The target is an arrestin-like N-terminal domain-containing protein from the Terrabacteria group. Its site is a stretch of beta strands and adjoining loops, where charged side chains sit among aromatic and other nonpolar ones.

Target sequence: MARADIRITLRDQPEGEDLLAFHPGEVVQGYVEILPHEDLQCRHVFARLRWQTEGRGDRDEGVGIEQDLFQGKLQSGLSRMFSFHLVVPDQPWSYAGHYVSIVWALEAMIDLPWSRDLRERMPVVIAPAWR

The binder is a nanobody, numbered sequentially rather than by an antibody scheme, and it starts as: QVQLVESGGGSVQAGGSLRLSCAASGRTSSIDAMAWFRQAPGKERENVAVINLRTGRTYYAESVKGRFTISRDNAKNTVYLQMNSLKPEDTAVYYCAAFVDNGGDLNRLTTYNYWGQGTQVTVSS

In silico complex, binder last:
Amino acid sequence: MARADIRITLRDQPEGEDLLAFHPGEVVQGYVEILPHEDLQCRHVFARLRWQTEGRGDRDEGVGIEQDLFQGKLQSGLSRMFSFHLVVPDQPWSYAGHYVSIVWALEAMIDLPWSRDLRERMPVVIAPAWR
Amino acid sequence: QVQLVESGGGSVQAGGSLRLSCAASGRTSSIDAMAWFRQAPGKERENVAVINLRTGRTYYAESVKGRFTISRDNAKNTVYLQMNSLKPEDTAVYYCAAFVDNGGDLNRLTTYNYWGQGTQVTVSS
């Protein structure tokens, strides 16, 4: 049983069924909705754009940008909504020189003491100006 | 600068219905969400319902879920609260509030930038 339902929604979702693509410098705006199924004492609730490598060779990953949305108690049974604004970073586009792919996701993350973090991800495409 | 005007309050017998309206004027294109809060005598102001005007998603406090419905009319820049199956404990001043997106918790009083004057709802047993 999930400890919380987490939903990510974009403020201005184009066409609803289309591929979510952004360019460096663009602002990704949206909302994180959390319905806890138990009381959660959150060190942080983040919205973030993160990347990871896929393919052969060494794995690498990073957080391109994040926003701390909330610290404190989320009460069981009460849904919470948070607004976020994330500026799409222009890196690591220049650092992906290997025979691998760089994959981006918009992530909502609940950072909890004494237990694993809760996460929800939405794949996104960062369309590099050089590709 | 956003102005909010509530209407539709009044007195009703338990089990009855009322519909509140909140008309927004001014820089309404900057409003991302609107909400209803209420304050009963001697109690703290509490969130009743939220509508995210960008996504259409809604939230309801547990005490009103299934009985109250928040909705909007974009052409009139107006948000409504349909209150059905009213109970005496719903008696309160109801406030409309608007959120202009700067980031924040949409269920929290302090997130909302603009407030109406409030409209009284009285439910008699």

All structures are computer models, and their effects on binding are predicted rather than measured. Each step mutates the working design, meaning the best binder so far.

## Step 1: Asp105Gln

The Asp105Gln variant is predicted to bind more weakly than the working design. In CDR3, Asp105 forms a salt bridge with target Arg80 and rests against Phe82. With glutamine there is no reliable pose, plausibly because a neutral amide cannot replace the charge pairing.

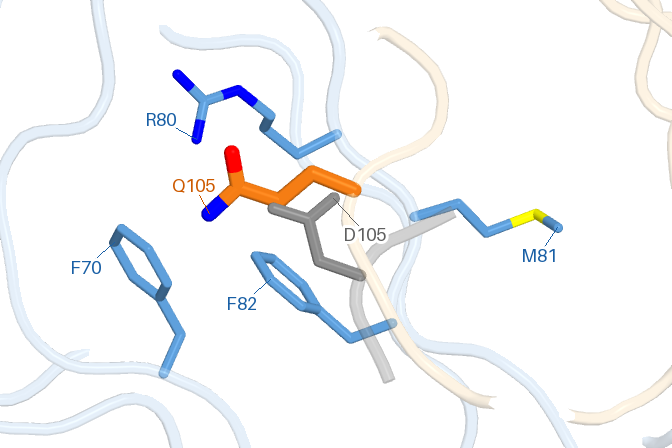
Asp105Gln near target Arg80 and Phe82, with the old side chain gray, the new one orange and target residues blue. Dashes in these pictures mark polar contacts in a single prediction; some don't hold up in repeat predictions, and the text doesn't count them.

## Step 2: Asp105Ser

With Asp105Ser in place, the binder is predicted to underperform the working design. Serine gives up both charge and reach toward target Arg80, and the complex is again uncertain. The missing carboxylate is the likely common cause.

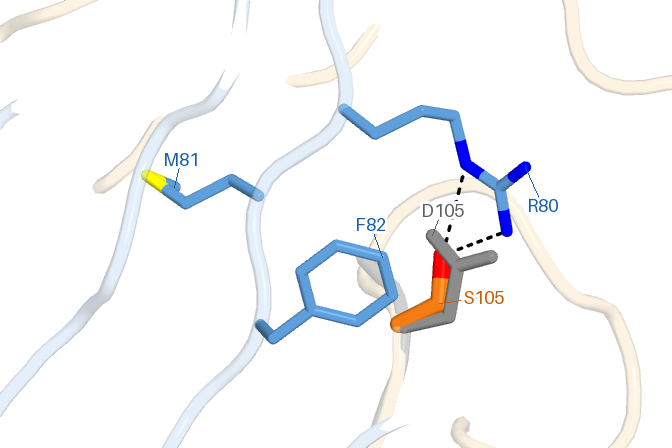
Asp105Ser beside target Arg80, Met81 and Phe82.

## Step 3: Thr55Lys

Thr55Lys makes predicted binding weaker. This CDR2 threonine lies against target Thr9 and Tyr31, while the variant has no dependable placement. A long cation may fit poorly so near the target's Arg11.

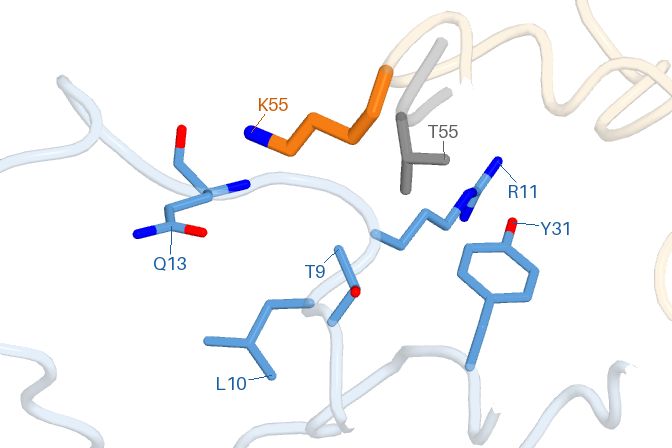
Thr55Lys overlaid on the earlier pose, near target Thr9, Arg11 and Tyr31.

## Step 4: Phe99Thr

The Phe99Thr variant is expected to associate less readily than the working design. The CDR3 ring touches target Ser83, and with threonine the docking becomes uncertain. The ring may supply needed bulk or help shape its own loop.

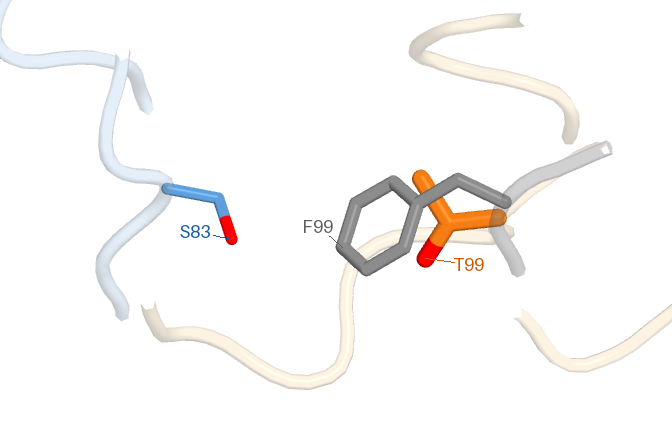
Phe99Thr with target Ser83.

## Step 5: Asp32Glu/Arg54Ala

Taken as a pair, Asp32Glu/Arg54Ala appears to disfavor binding in the model. Asp32 in CDR1 salt-bridges target Arg11 and hydrogen-bonds to Tyr31. Arg54 in CDR2 leans on both, despite sharing Arg11's charge. No clear pose emerges, and either the longer acid or the lost packing could be responsible.

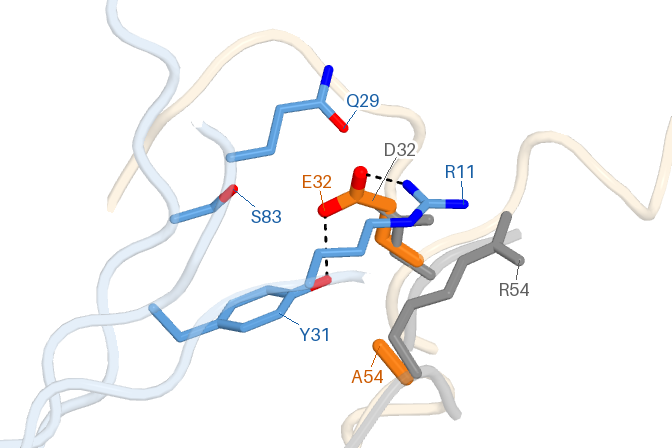
Asp32Glu/Arg54Ala near target Arg11 and Tyr31.

## Step 6: Arg54Leu/Leu106Lys

The prediction for Arg54Leu/Leu106Lys is reduced binding. Leucine at 54 removes the like charge beside target Arg11, but lysine puts a charge where CDR3's Leu106 lies against Met81 and pairs with its backbone. The variant cannot be placed reliably, and the two effects cannot be separated.

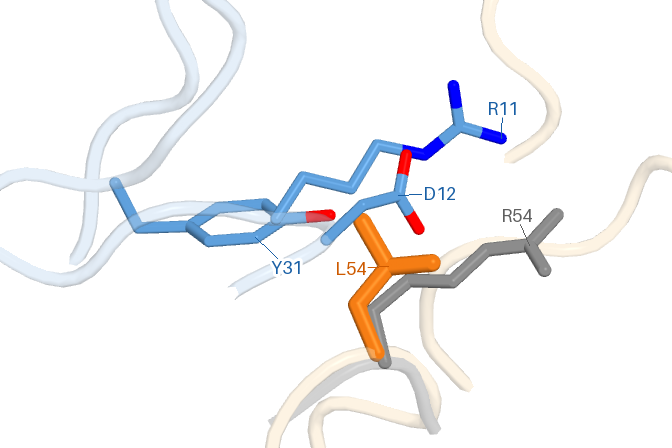
Arg54Leu overlaid on the earlier pose, near target Arg11, Asp12 and Tyr31.

## Step 7: Asn52Trp/Asp105Glu

Asn52Trp/Asp105Glu is expected to bind more weakly than the working design. Asn52 in CDR2 sits against target Tyr31, where tryptophan may be too large, while glutamate lengthens the acid facing Arg80. The pose is unresolved, so neither can be singled out.

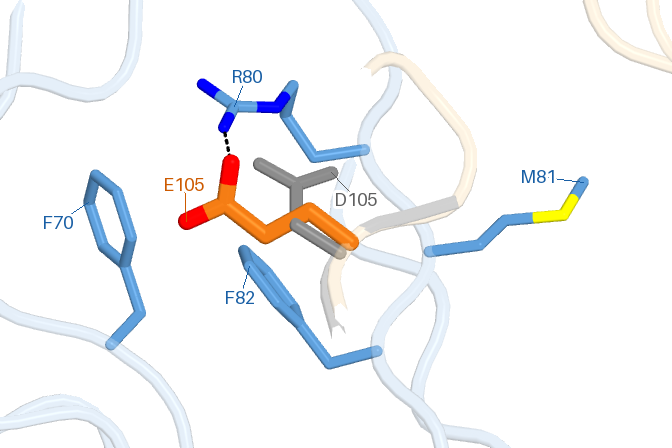
Asp105Glu near target Arg80 and Phe82.

## Step 8: Thr55Gln

With Thr55Gln, the binder is predicted to fall behind the working design. Glutamine is neutral, yet like lysine it leaves the complex poorly defined. That suggests the spot by target Thr9 and Tyr31 prefers a compact side chain, and that charge alone was not the problem.

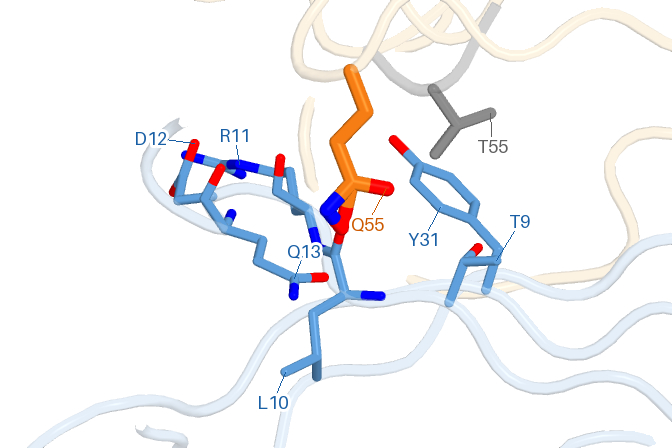
Thr55Gln near target Thr9 and Tyr31.

## Step 9: Tyr59Ile

Tyr59Ile makes predicted binding much stronger and is carried forward. The CDR2 tyrosine touched only target Ser79, whereas isoleucine also reaches Arg80 and Met81. Binder Leu106 now extends to Phe82 and Ser83, though Thr55 leaves Thr9. A smaller, branched hydrophobe probably lets the binder settle closer to this strand.

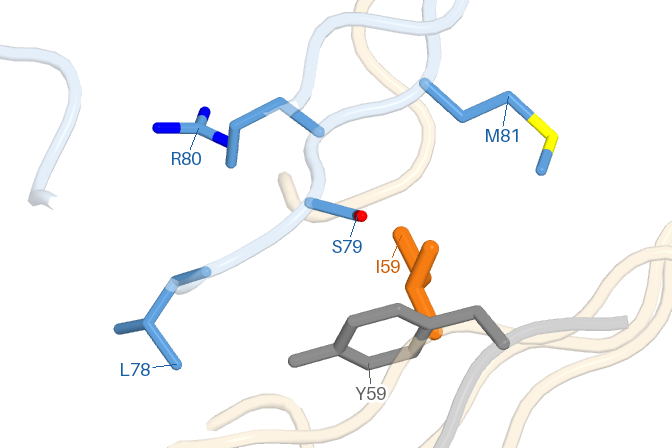
Tyr59Ile against target Ser79, Arg80 and Met81.

## Step 10: Gly104Gln

The Gly104Gln variant is expected to associate less readily than the working design. This CDR3 position keeps its backbone hydrogen bond with target Ser83, and its neighbors even gain contacts. However, binder Asp32 stops packing on Arg11 and Leu106 slips off Ser83. The loop may need glycine's backbone freedom to seat properly.

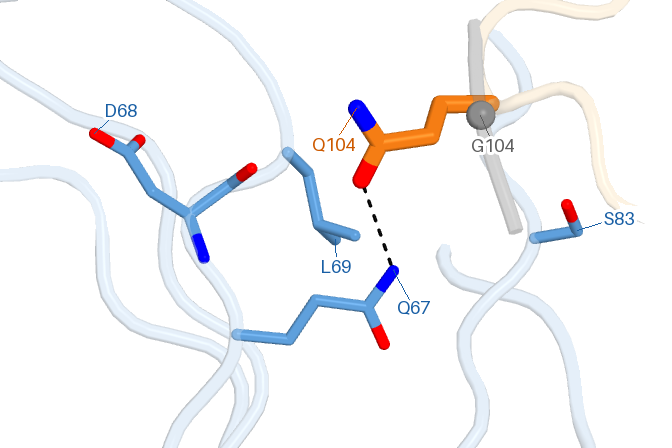
Gly104Gln near target Gln67 and Ser83.

## Step 11: Arg54Tyr/Leu106Arg

Together, Arg54Tyr/Leu106Arg appears to disfavor binding strongly in the model. Arg54 was against target Arg11 and Tyr31, and Leu106 spanned Met81, Phe82 and Ser83. No trustworthy pose remains. A cation on that largely nonpolar patch is a reasonable suspect, but position 54 changes too.

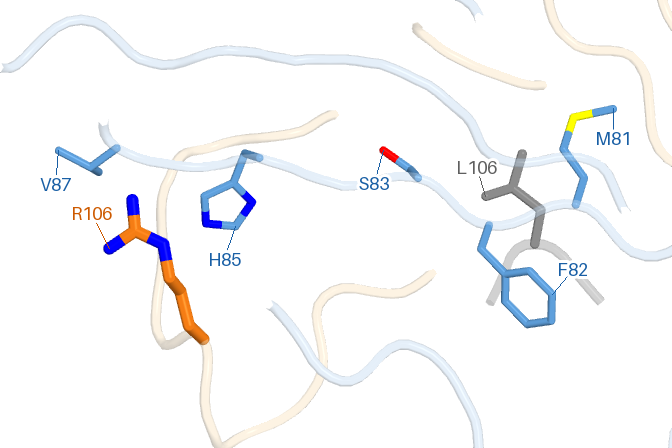
Leu106Arg overlaid on the earlier pose, near target Met81, Phe82 and Ser83.

## Step 12: Asp101Phe/Asn107Ser

The prediction for Asp101Phe/Asn107Ser is enhanced binding, and both CDR3 mutations join the working design. Asp101 offered a hydrogen bond to target Ser83, while phenylalanine nestles among Arg11, Gln29, Tyr31, Ser83 and Phe84. Ser107 keeps asparagine's hydrogen bond to Arg80 without its packing.

The binder backbone at 103 and 104 gains hydrogen bonds to Ser83, while Thr55 leaves Tyr31 and Leu106 leaves Ser83. An aromatic ring bridging strands is an attractive explanation, but neither mutation is tested alone.

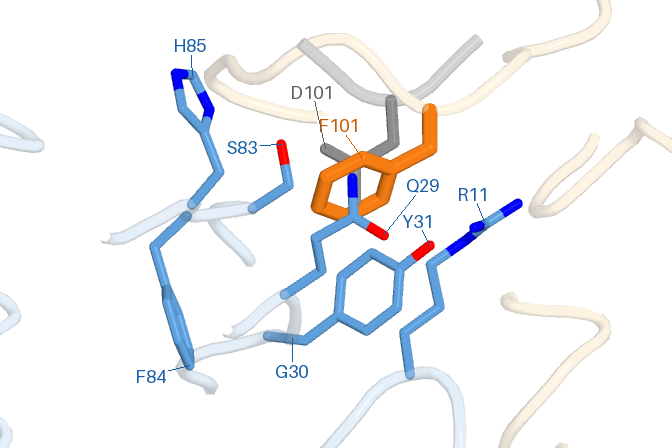
Asp101Phe among target Arg11, Gln29, Tyr31, Ser83 and Phe84.

## Step 13: Ser30Ile

Ser30Ile is predicted to bind on par with the working design and is not kept. The CDR1 serine only grazes target Arg11, and isoleucine finds no lasting partner, so the added hydrophobic surface seems to go unused.

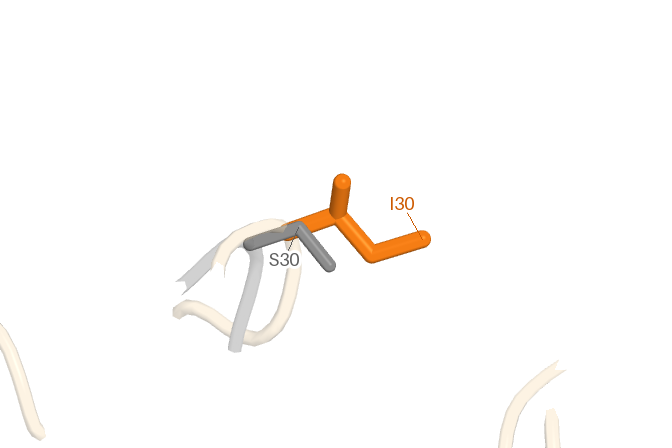
Ser30Ile, with no target residue close enough to draw.

## Step 14: Asp105Glu

With Asp105Glu alone, the binder is predicted to match the working design, so aspartate stays. Glutamate preserves the salt bridge to target Arg80 and the contact with Phe82, although some contacts elsewhere lapse. Charge seems to matter more than length. This casts suspicion on Trp52 in step 7, though the background has since changed.

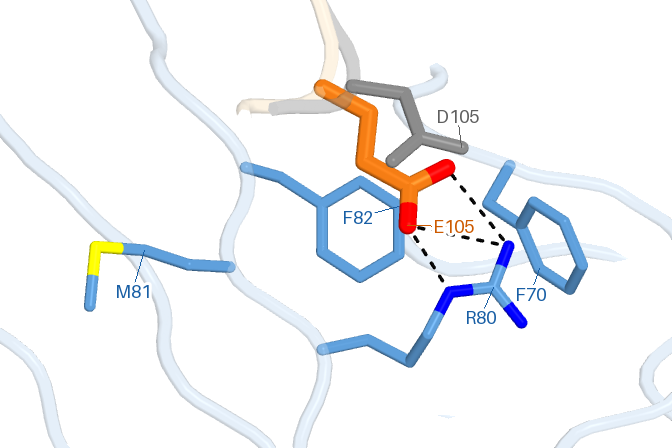
Asp105Glu beside target Arg80 and Phe82.

## Step 15: Gly104Tyr

Gly104Tyr makes predicted binding much weaker. Tyrosine reaches target Gln67 and retains the backbone pairing with Ser83, but another hydrogen bond to Ser83 goes, as does binder Arg57's packing on Glu33. As with glutamine, a side chain here may strain the loop.

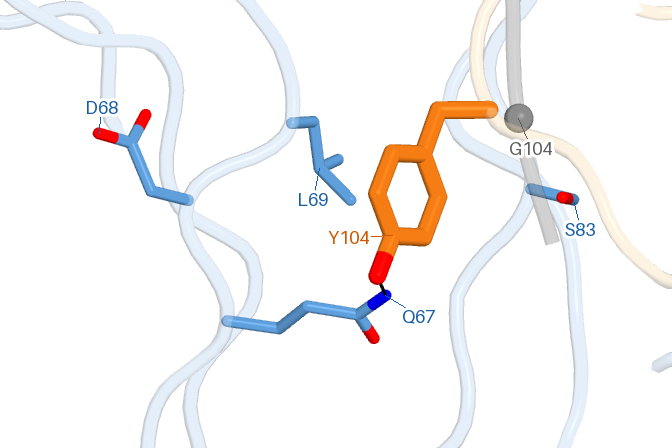
Gly104Tyr near target Gln67 and Ser83.

## Step 16: Arg54Lys

The Arg54Lys variant is expected to associate about as readily as the working design and is not adopted. By now Arg54 salt-bridges target Asp12 while lying against Arg11. Lysine loses the bridge and only brushes Arg11, so the lost attraction and eased repulsion may roughly cancel.

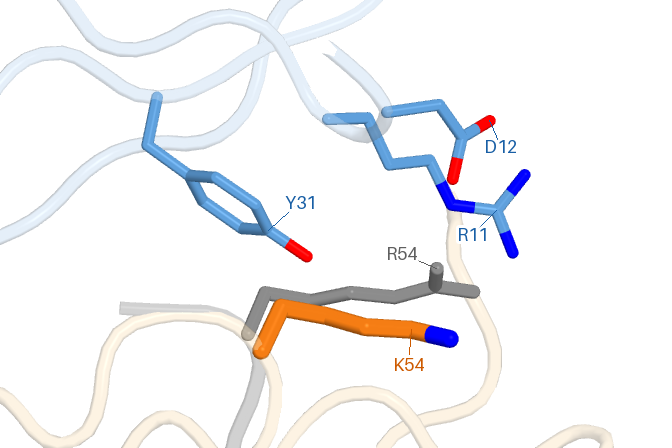
Arg54Lys near target Arg11 and Asp12.

## Step 17: Gly103Pro

Taken on its own, Gly103Pro appears to favor binding in the model, and it is kept. Glycine's backbone hydrogen bond to target Ser83 gives way to proline packing on His85. Binder Asn102 takes over bonding to Ser83 through its backbone, and Phe99 loses touch with that residue. Proline may also stiffen CDR3 in a useful shape.

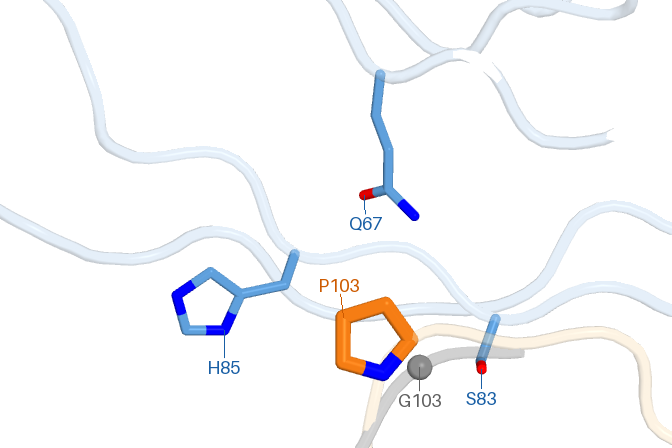
Gly103Pro near target Ser83 and His85.

## What this target wants

The best design carries Tyr59Ile/Asp101Phe/Gly103Pro/Asn107Ser and is predicted to bind far better than the start, with a confidently modelled interface.

Final sequence: QVQLVESGGGSVQAGGSLRLSCAASGRTSSIDAMAWFRQAPGKERENVAVINLRTGRTIYAESVKGRFTISRDNAKNTVYLQMNSLKPEDTAVYYCAAFVFNPGDLSRLTTYNYWGQGTQVTVSS

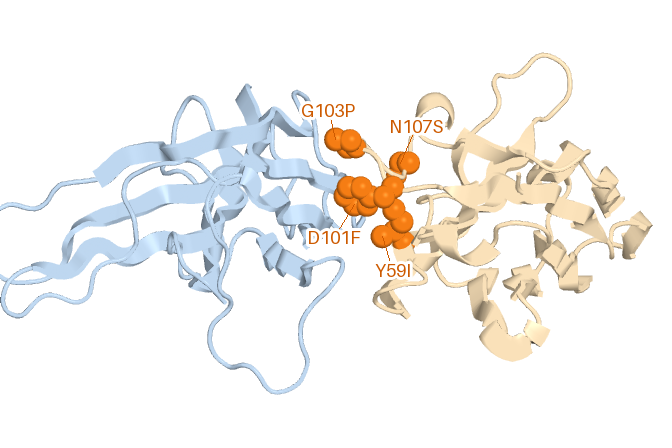
The final complex, with the target pale blue, the binder pale orange and the changed side chains as orange spheres.

The predictions favor a CDR3 that pairs its backbone with the target strand at Met81 and Ser83, with glycine at binder position 104, proline at 103 against His85, and an acid of either length at 105 facing Arg80. They also favor hydrophobic packing: Ile59 by target Ser79 and Met81, Leu106 over Tyr31, Met81 and Phe82, and aromatic rings at 99 and 101 against Tyr31. The evidence for Phe101, Leu106 and the small polar Ser107 comes only from paired mutations.

Around that core, the model retains salt bridges from binder Asp32 to target Arg11 and from Arg57 to Glu33, neither tested in isolation. Position 54 accepts arginine or lysine, and isoleucine at 30 adds nothing.

The predictions argue against a neutral residue at 105, sizeable side chains at 104, long ones at 55 and shrinking Phe99. More tentatively, they disfavor bulk at 52 and a positive charge at 106.